# Variants of a helical minibinder against a Rhococcus haloacid dehalogenase

The target is a haloacid dehalogenase from an unclassified Rhodococcus; the chain shown may be one domain of it.

Target sequence: MTSDLVMVDLDGTLLDRDAAFRRSVQRFVHVHRLGEPAAQWIMNLDDDGYTPRAQIADALTAEFPMLRPTDCWALLDEGGSEDIEISESVVAALNCIRAAGRHVVIVSNGPTAMQERKIHRTGLNAIVDGWVISQSEGISKPNPEIFRRSAAKVGAEVPGAWMIGDNAESDIRAAQLIGCRTSWISRGREWPHTDFQPTRVDDDVSDALLATERRSRAIQ

Starting binder, a minibinder of 66 residues: SREEIEELVRLAVRTNKDYILKKVDEGDEEQLEKFAEFFYQEQFKDLGISLEELKKLVREAIEELQ

This is the structural model for those sequences.
Amino acid sequence: MTSDLVMVDLDGTLLDRDAAFRRSVQRFVHVHRLGEPAAQWIMNLDDDGYTPRAQIADALTAEFPMLRPTDCWALLDEGGSEDIEISESVVAALNCIRAAGRHVVIVSNGPTAMQERKIHRTGLNAIVDGWVISQSEGISKPNPEIFRRSAAKVGAEVPGAWMIGDNAESDIRAAQLIGCRTSWISRGREWPHTDFQPTRVDDDVSDALLATERRSRAIQ
Amino acid sequence: SREEIEELVRLAVRTNKDYILKKVDEGDEEQLEKFAEFFYQEQFKDLGISLEELKKLVREAIEELQ
Repeated sequence: MTSDLVMVDLDGTLLDRDAAFRRSVQRFVHVHRLGEPAAQWIMNLDDDGYTPRAQIADALTAEFPMLRPTDCWALLDEGGSEDIEISESVVAALNCIRAAGRHVVIVSNGPTAMQERKIHRTGLNAIVDGWVISQSEGISKPNPEIFRRSAAKVGAEVPGAWMIGDNAESDIRAAQLIGCRTSWISRGREWPHTDFQPTRVDDDVSDALLATERRSRAIQ
Repeated sequence: SREEIEELVRLAVRTNKDYILKKVDEGDEEQLEKFAEFFYQEQFKDLGISLEELKKLVREAIEELQ
């Protein structure tokens, strides 16, 4: 019935990918002398990482003819991982719930090489129990199979597990449909749906992580 | 140009060298194939190079890492 599994998204949840990407963009704009407004233009184009990177590359070279394709792809391949950081509170929360018996598995849509680079650079590889990345699996959120494969990493079942994420559809709706409890990481946004609600709304992922522990401690 | 394509391939491989070298060490040819196929679909398919040509360039770039 109750699962010890905590599934957690990477970008926009455990890691502030957009803040790291913005720092890379600011450096890129400065180095290539694109002008101050260009940074926000690039961030809008990126659309929190949802815009296909080839479209971003094409738009950059069309708008700024001095840029070479290799300039654009250097930004797109490394941006968001060069300056990626994890907060001490998130590290502490992960350690705390794992010490309390939770199994933590990262579930991420994205290119495997990029996502693993972020996991290793931040030390997440040493403080989670595994990860499942859509490129390696050949399936992505919201396909329920990716959550089942995540549970399999730690010998758990999906019903009664937690899913913590920042995407209302691919993280929250998808996980609830297969029996998970959910925490939506708002990051100052308002919940965008009226037809369903997450189990919790948390602005800070460390609070969401620690909340998974409460039921276990009550038993003990 | 072909030269630009080769530069982009080297960039993609260098940027992801830790991942690639790990998969080479593990002998995980399937994941190395998926890496090449991902970059083909995302970056190279409209540049006038075939997937097989791209795989060859990727293998050459990987050899340069070693």

No binding measurements stand behind what follows: the structures and the effects of every change alike are computed predictions.

1. The first variant was E42R, made on the starting design, which served as the reference. E42 sits on the binder's second helix, where it packed against R53 and W73 of the target and formed a salt bridge with R53. The E42R variant's predicted affinity probably sank below the reference's. The model did not settle on a trustworthy placement for R42, so there are no new contacts to read. The likely reason is charge: an acidic partner for the target's R53 was replaced by a second positive group. The starting design remained the reference.

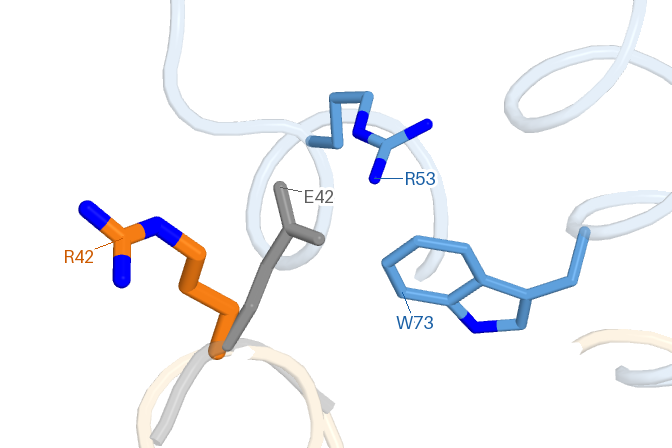
Close-up of E42R, laid onto the earlier design's pose, with the old side chain in gray, the new one in orange and target residues R53 and W73 in blue. Only one of the repeated predictions is pictured each time, with dashes for its possible hydrogen bonds; only those that persist from model to model count as bonds in the text.

2. The next variant was D25E, near the end of the binder's first helix. D25 had no lasting contact with the target. The effect of D25E on binding, judged against the reference, was predicted to be neutral. E25 made no lasting contact either. The change kept the negative charge and added only a little length, at a position that seems to lie outside the interface, so a flat result is unsurprising. The reference stayed as it was.

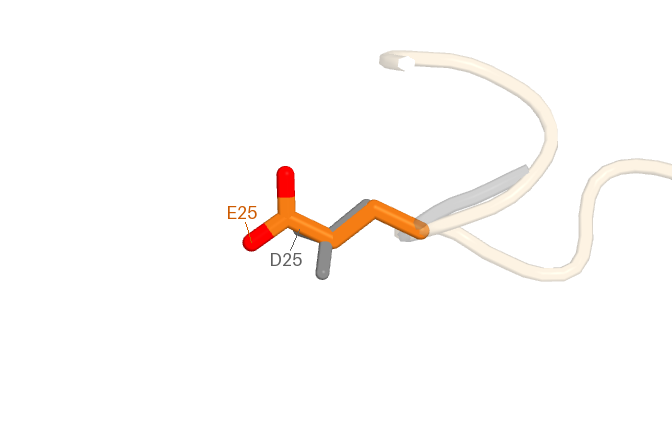
Close-up of D25E, with no target residue close enough to be drawn.

3. F38M came next, on the second helix. F38 packed against P111 and Q135 of the target, giving the binder an aromatic contact there. Binding to the target after F38M was predicted, tentatively, to be reduced. M38 had no reliably modelled position, so its contacts cannot be compared with those of F38. Methionine is also greasy but lacks the flat aromatic ring, and that ring may be what suited this patch. The change was not kept.

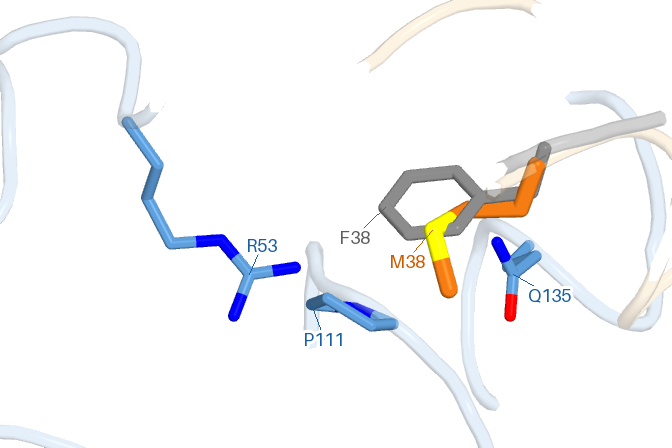
Close-up of F38M, with target residues R53, P111 and Q135.

4. The following variant was Q31M, at the start of the second helix. Q31 packed against S136 of the target and hydrogen-bonded to it. The Q31M variant's predicted affinity probably stayed level with the reference's. M31 gave up S136 and packed against the target's T112 instead. Around it, K34 gained a hydrogen bond to the backbone of Q135, while F38 exchanged its contact with Q135 for one with M114, and Y19 lost E116. The lost polar contact may have been offset by these new ones, which would fit a level result. The reference did not change.

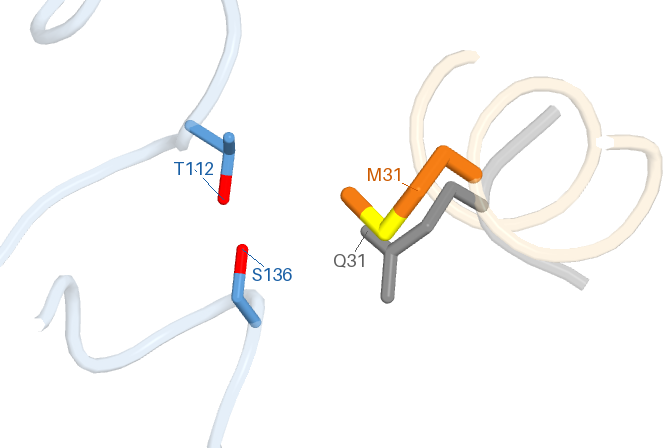
Close-up of Q31M, with target residues T112 and S136.

5. Q43I changed another residue of the second helix. Q43 packed against the target's W73, one turn of helix or so from the salt bridge made by E42. The effect of Q43I on binding, judged against the reference, was predicted to be a reduction. The model gave no dependable position for I43. Isoleucine is greasy where glutamine is polar, but the one contact of Q43 does not show why that should matter here, so the cause stays open. Q43 was retained.

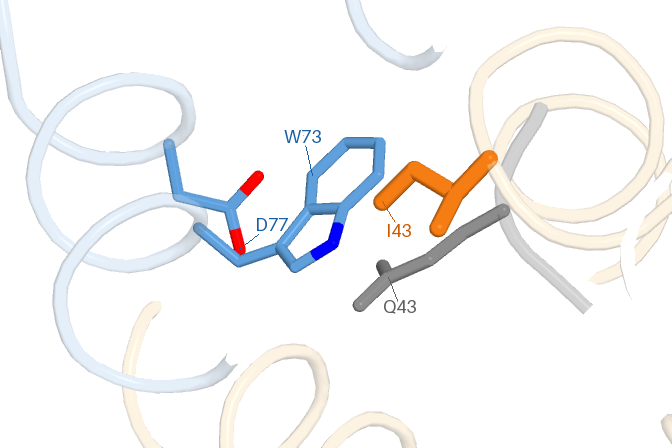
Close-up of Q43I, with target residues W73 and D77.

6. L47K was made in the loop after the second helix. L47 had no lasting contact with the target. Binding to the target after L47K was predicted, tentatively, to be improved. K47 came only to the edge of contact with the target's D58. Its positive charge is suited to an acidic neighbor, though so slight a contact is thin support for the gain; replacing a greasy loop residue with a charged one may have mattered as well. L47K was carried forward and became the new reference.

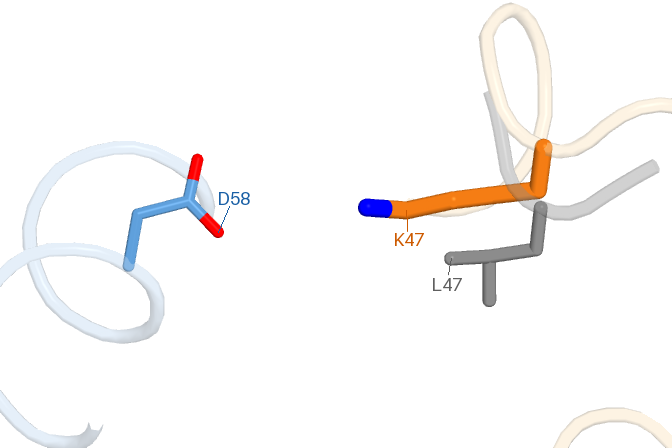
Close-up of L47K, with target residue D58.

7. On that reference, Y19W was tried. Y19, on the first helix, packed against T112, A113 and E116 of the target. The Y19W variant's predicted affinity probably sank below the reference's. W19 still packed against all three residues and even gained a hydrogen bond to E116. The contacts therefore do not explain the loss. Tryptophan is larger than tyrosine, and the extra bulk may carry a cost that a list of contacts does not show. Y19 stayed in place.

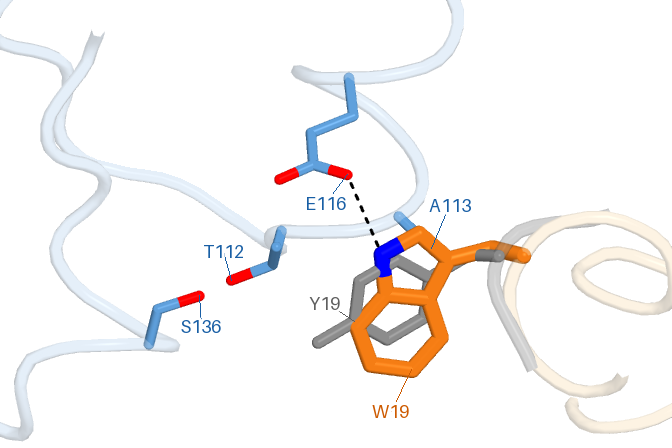
Close-up of Y19W, with target residues T112, A113, E116 and S136.

8. F38N returned to the position where methionine had been tried. F38 packed against P111 and Q135 of the target. The effect of F38N on binding, judged against the reference, was predicted to be a reduction. N38 packed against Q135 and hydrogen-bonded to it, but no longer reached P111. A small polar side chain offers little to a proline, and the new hydrogen bond apparently did not make up for the missing aromatic ring. This agrees with the result for F38M. The reference was unchanged.

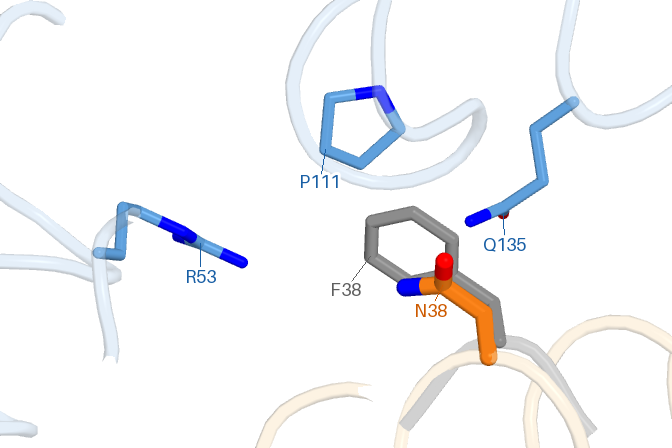
Close-up of F38N, with target residues R53, P111 and Q135.

9. L8I exchanged one greasy residue for another of the same size on the first helix. L8 packed against P69, T70 and W73 of the target. Binding to the target after L8I was predicted, tentatively, to be reduced. I8 kept W73 but lost P69 and T70. Elsewhere, K47 now formed a salt bridge with D58, which was not enough to rescue the variant. Since size and greasiness hardly changed, the different shape of isoleucine is the probable cause. L8 was kept.

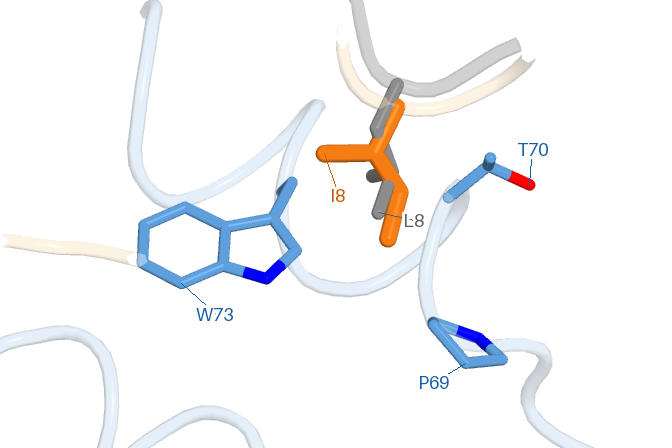
Close-up of L8I, with target residues P69, T70 and W73.

10. E4P changed a residue near the beginning of the first helix. E4 packed against the target's P69. The E4P variant's predicted affinity probably sank far below the reference's. No credible placement of P4 emerged, so the fate of the P69 contact is unknown. Proline fits poorly within a helix, and this helix carries many of the binder's contacts, so a disturbed helix is a more plausible cause than the loss of one contact. The reference held.

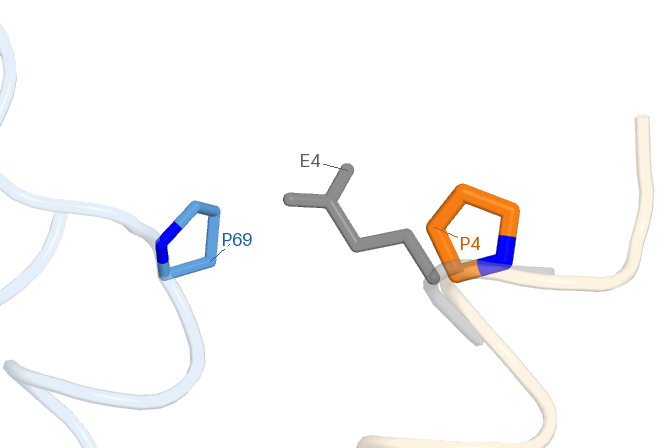
Close-up of E4P, laid onto the earlier design's pose, with target residue P69.

11. Y19L put a smaller greasy side chain where tryptophan had been tried. Y19 packed against T112, A113 and E116 of the target. The effect of Y19L on binding, judged against the reference, was predicted to be a large reduction. L19 could not be placed with confidence. Leucine has neither the aromatic ring nor the hydroxyl of tyrosine, and the loss of one or both probably hurt; this variant cannot tell them apart. Y19 was again retained.

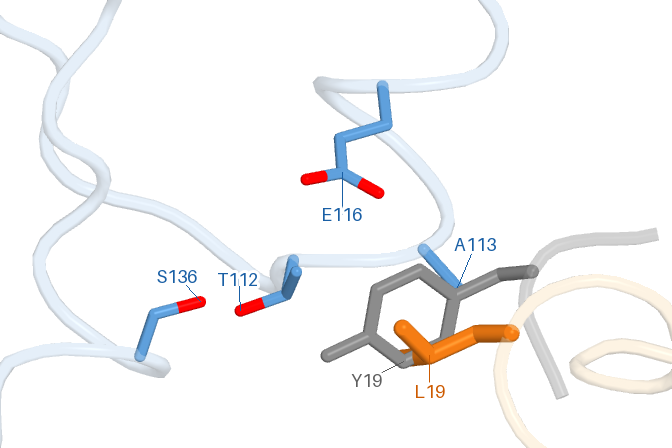
Close-up of Y19L, with target residues T112, A113, E116 and S136.

12. Q43Y brought an aromatic residue to the position where isoleucine had been tried. Q43 packed against the target's W73. Binding to the target after Q43Y was predicted, tentatively, to be reduced. Y43 packed against both R53 and W73, A12 and F39 gained contact with W73, and K47 paired with D58. Against that, E7 lost its salt bridge with the target's R68, L11 lost A74, and E42 no longer packed against R53. The larger side chain may have gained its own contacts at its neighbors' expense. Q43 stayed.

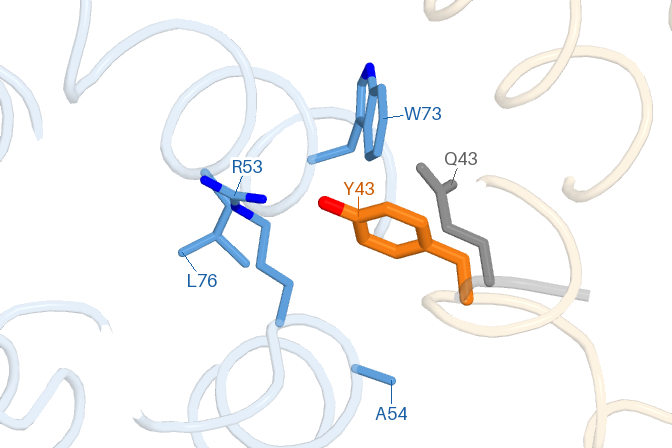
Close-up of Q43Y, with target residues R53, A54, W73 and L76.

13. R59N was made on the binder's third helix. R59 had no lasting contact with the target. The R59N variant's predicted affinity probably rose above the reference's. N59 made no lasting contact either, so nothing seen at the interface explains the gain. The change removed a positive charge, but whether that is the cause cannot be said. R59N was carried forward, and the reference now held L47K/R59N.

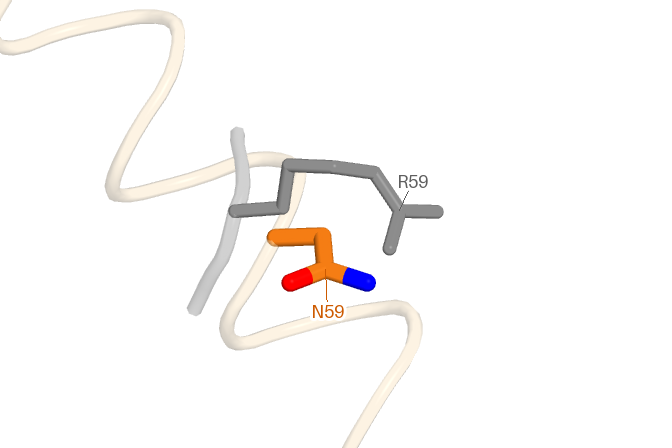
Close-up of R59N, with no target residue close enough to be drawn.

14. F39R was made next to F38 on the second helix. F39 had no lasting contact with the target. The effect of F39R on binding, judged against the reference, was predicted to be a large improvement. R39 formed a salt bridge with the target's D77, although it also lay near R53, which has the same charge. F38 gained a contact with G110, and Y19 lost one with E116. The new pairing with D77 is the likeliest source of the gain, and it apparently outweighed the unfavorable neighbor. F39R was carried forward, making the reference L47K/R59N/F39R.

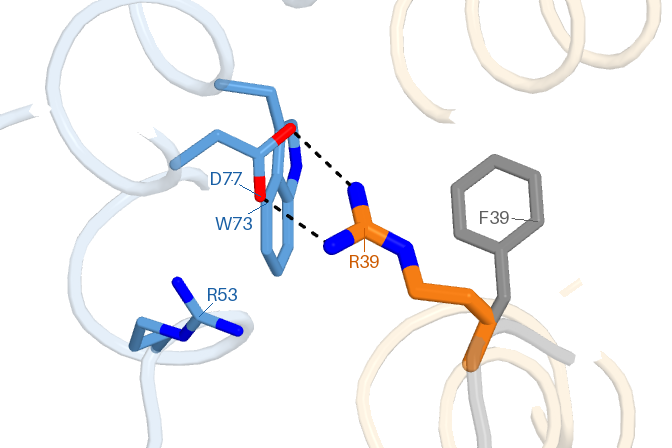
Close-up of F39R, with target residues R53, W73 and D77.

15. K47S tested the loop position again. In this reference K47 formed a salt bridge with the target's D58. Binding to the target after K47S was predicted, tentatively, to be unchanged. S47 made no lasting contact, so the salt bridge was lost at no visible cost. It may contribute little, and a polar residue of either kind seems acceptable here. K47 was kept.

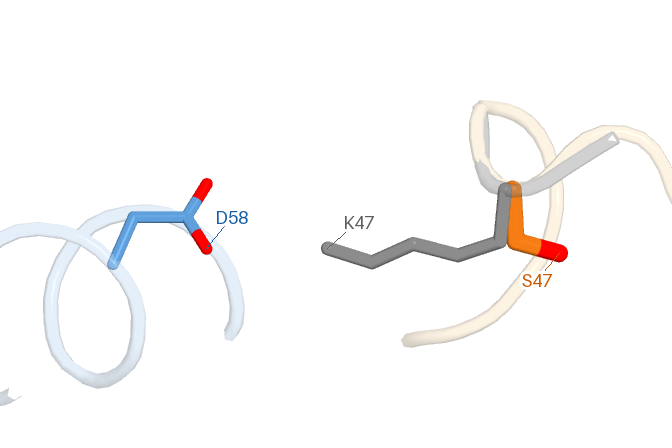
Close-up of K47S, with target residue D58.

The best design overall was the F39R variant, which carries L47K/R59N/F39R and was predicted to bind far better than the starting design.

Final binder: SREEIEELVRLAVRTNKDYILKKVDEGDEEQLEKFAEFRYQEQFKDKGISLEELKKLVNEAIEELQ

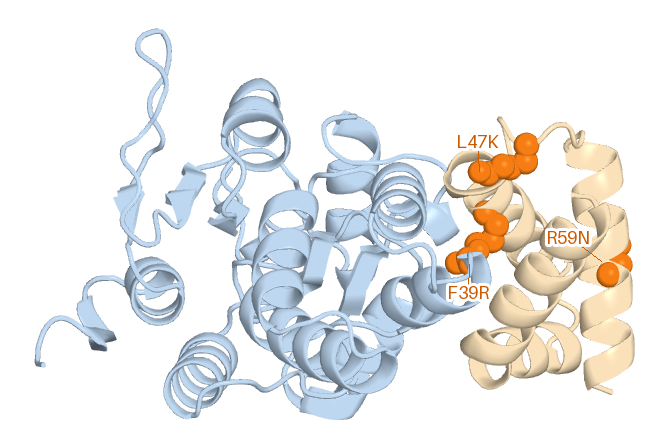
The whole final complex, with the target in pale blue, the binder in pale orange and the side chains that differ from the start as orange spheres.

Taken together, the predictions favor a binder that lays two helices across this site. On the first, L8 and L11 cover the ground around P69, T70, W73 and A74 of the target. Leucine was preferred to isoleucine at position 8; L11 was never varied. Further along, Y19 meets T112 and A113, and tyrosine was preferred to both the larger tryptophan and the smaller leucine.

On the second helix, the predictions favor phenylalanine at position 38, against P111, over methionine or asparagine. They favor an acidic residue at 42 to pair with the target's R53, and an arginine at 39 to pair with D77. Glutamine did better at 43 than isoleucine or tyrosine, for reasons the contacts leave unclear. Position 31 is more forgiving, since glutamine and methionine came out level.

Away from the center, a lysine or serine at 47 looks suitable, and the lysine's salt bridge with D58 appears optional. R59N helped without touching the target, a reminder that contacts do not account for everything.

What the predictions advise against is a positive charge at 42, facing R53; proline at position 4 in the first helix; and the loss of the aromatic ring at 19 or 38. They also caution against judging a change by its new contacts alone: Y19W, F38N and Q43Y each gained some and were still predicted to bind less well.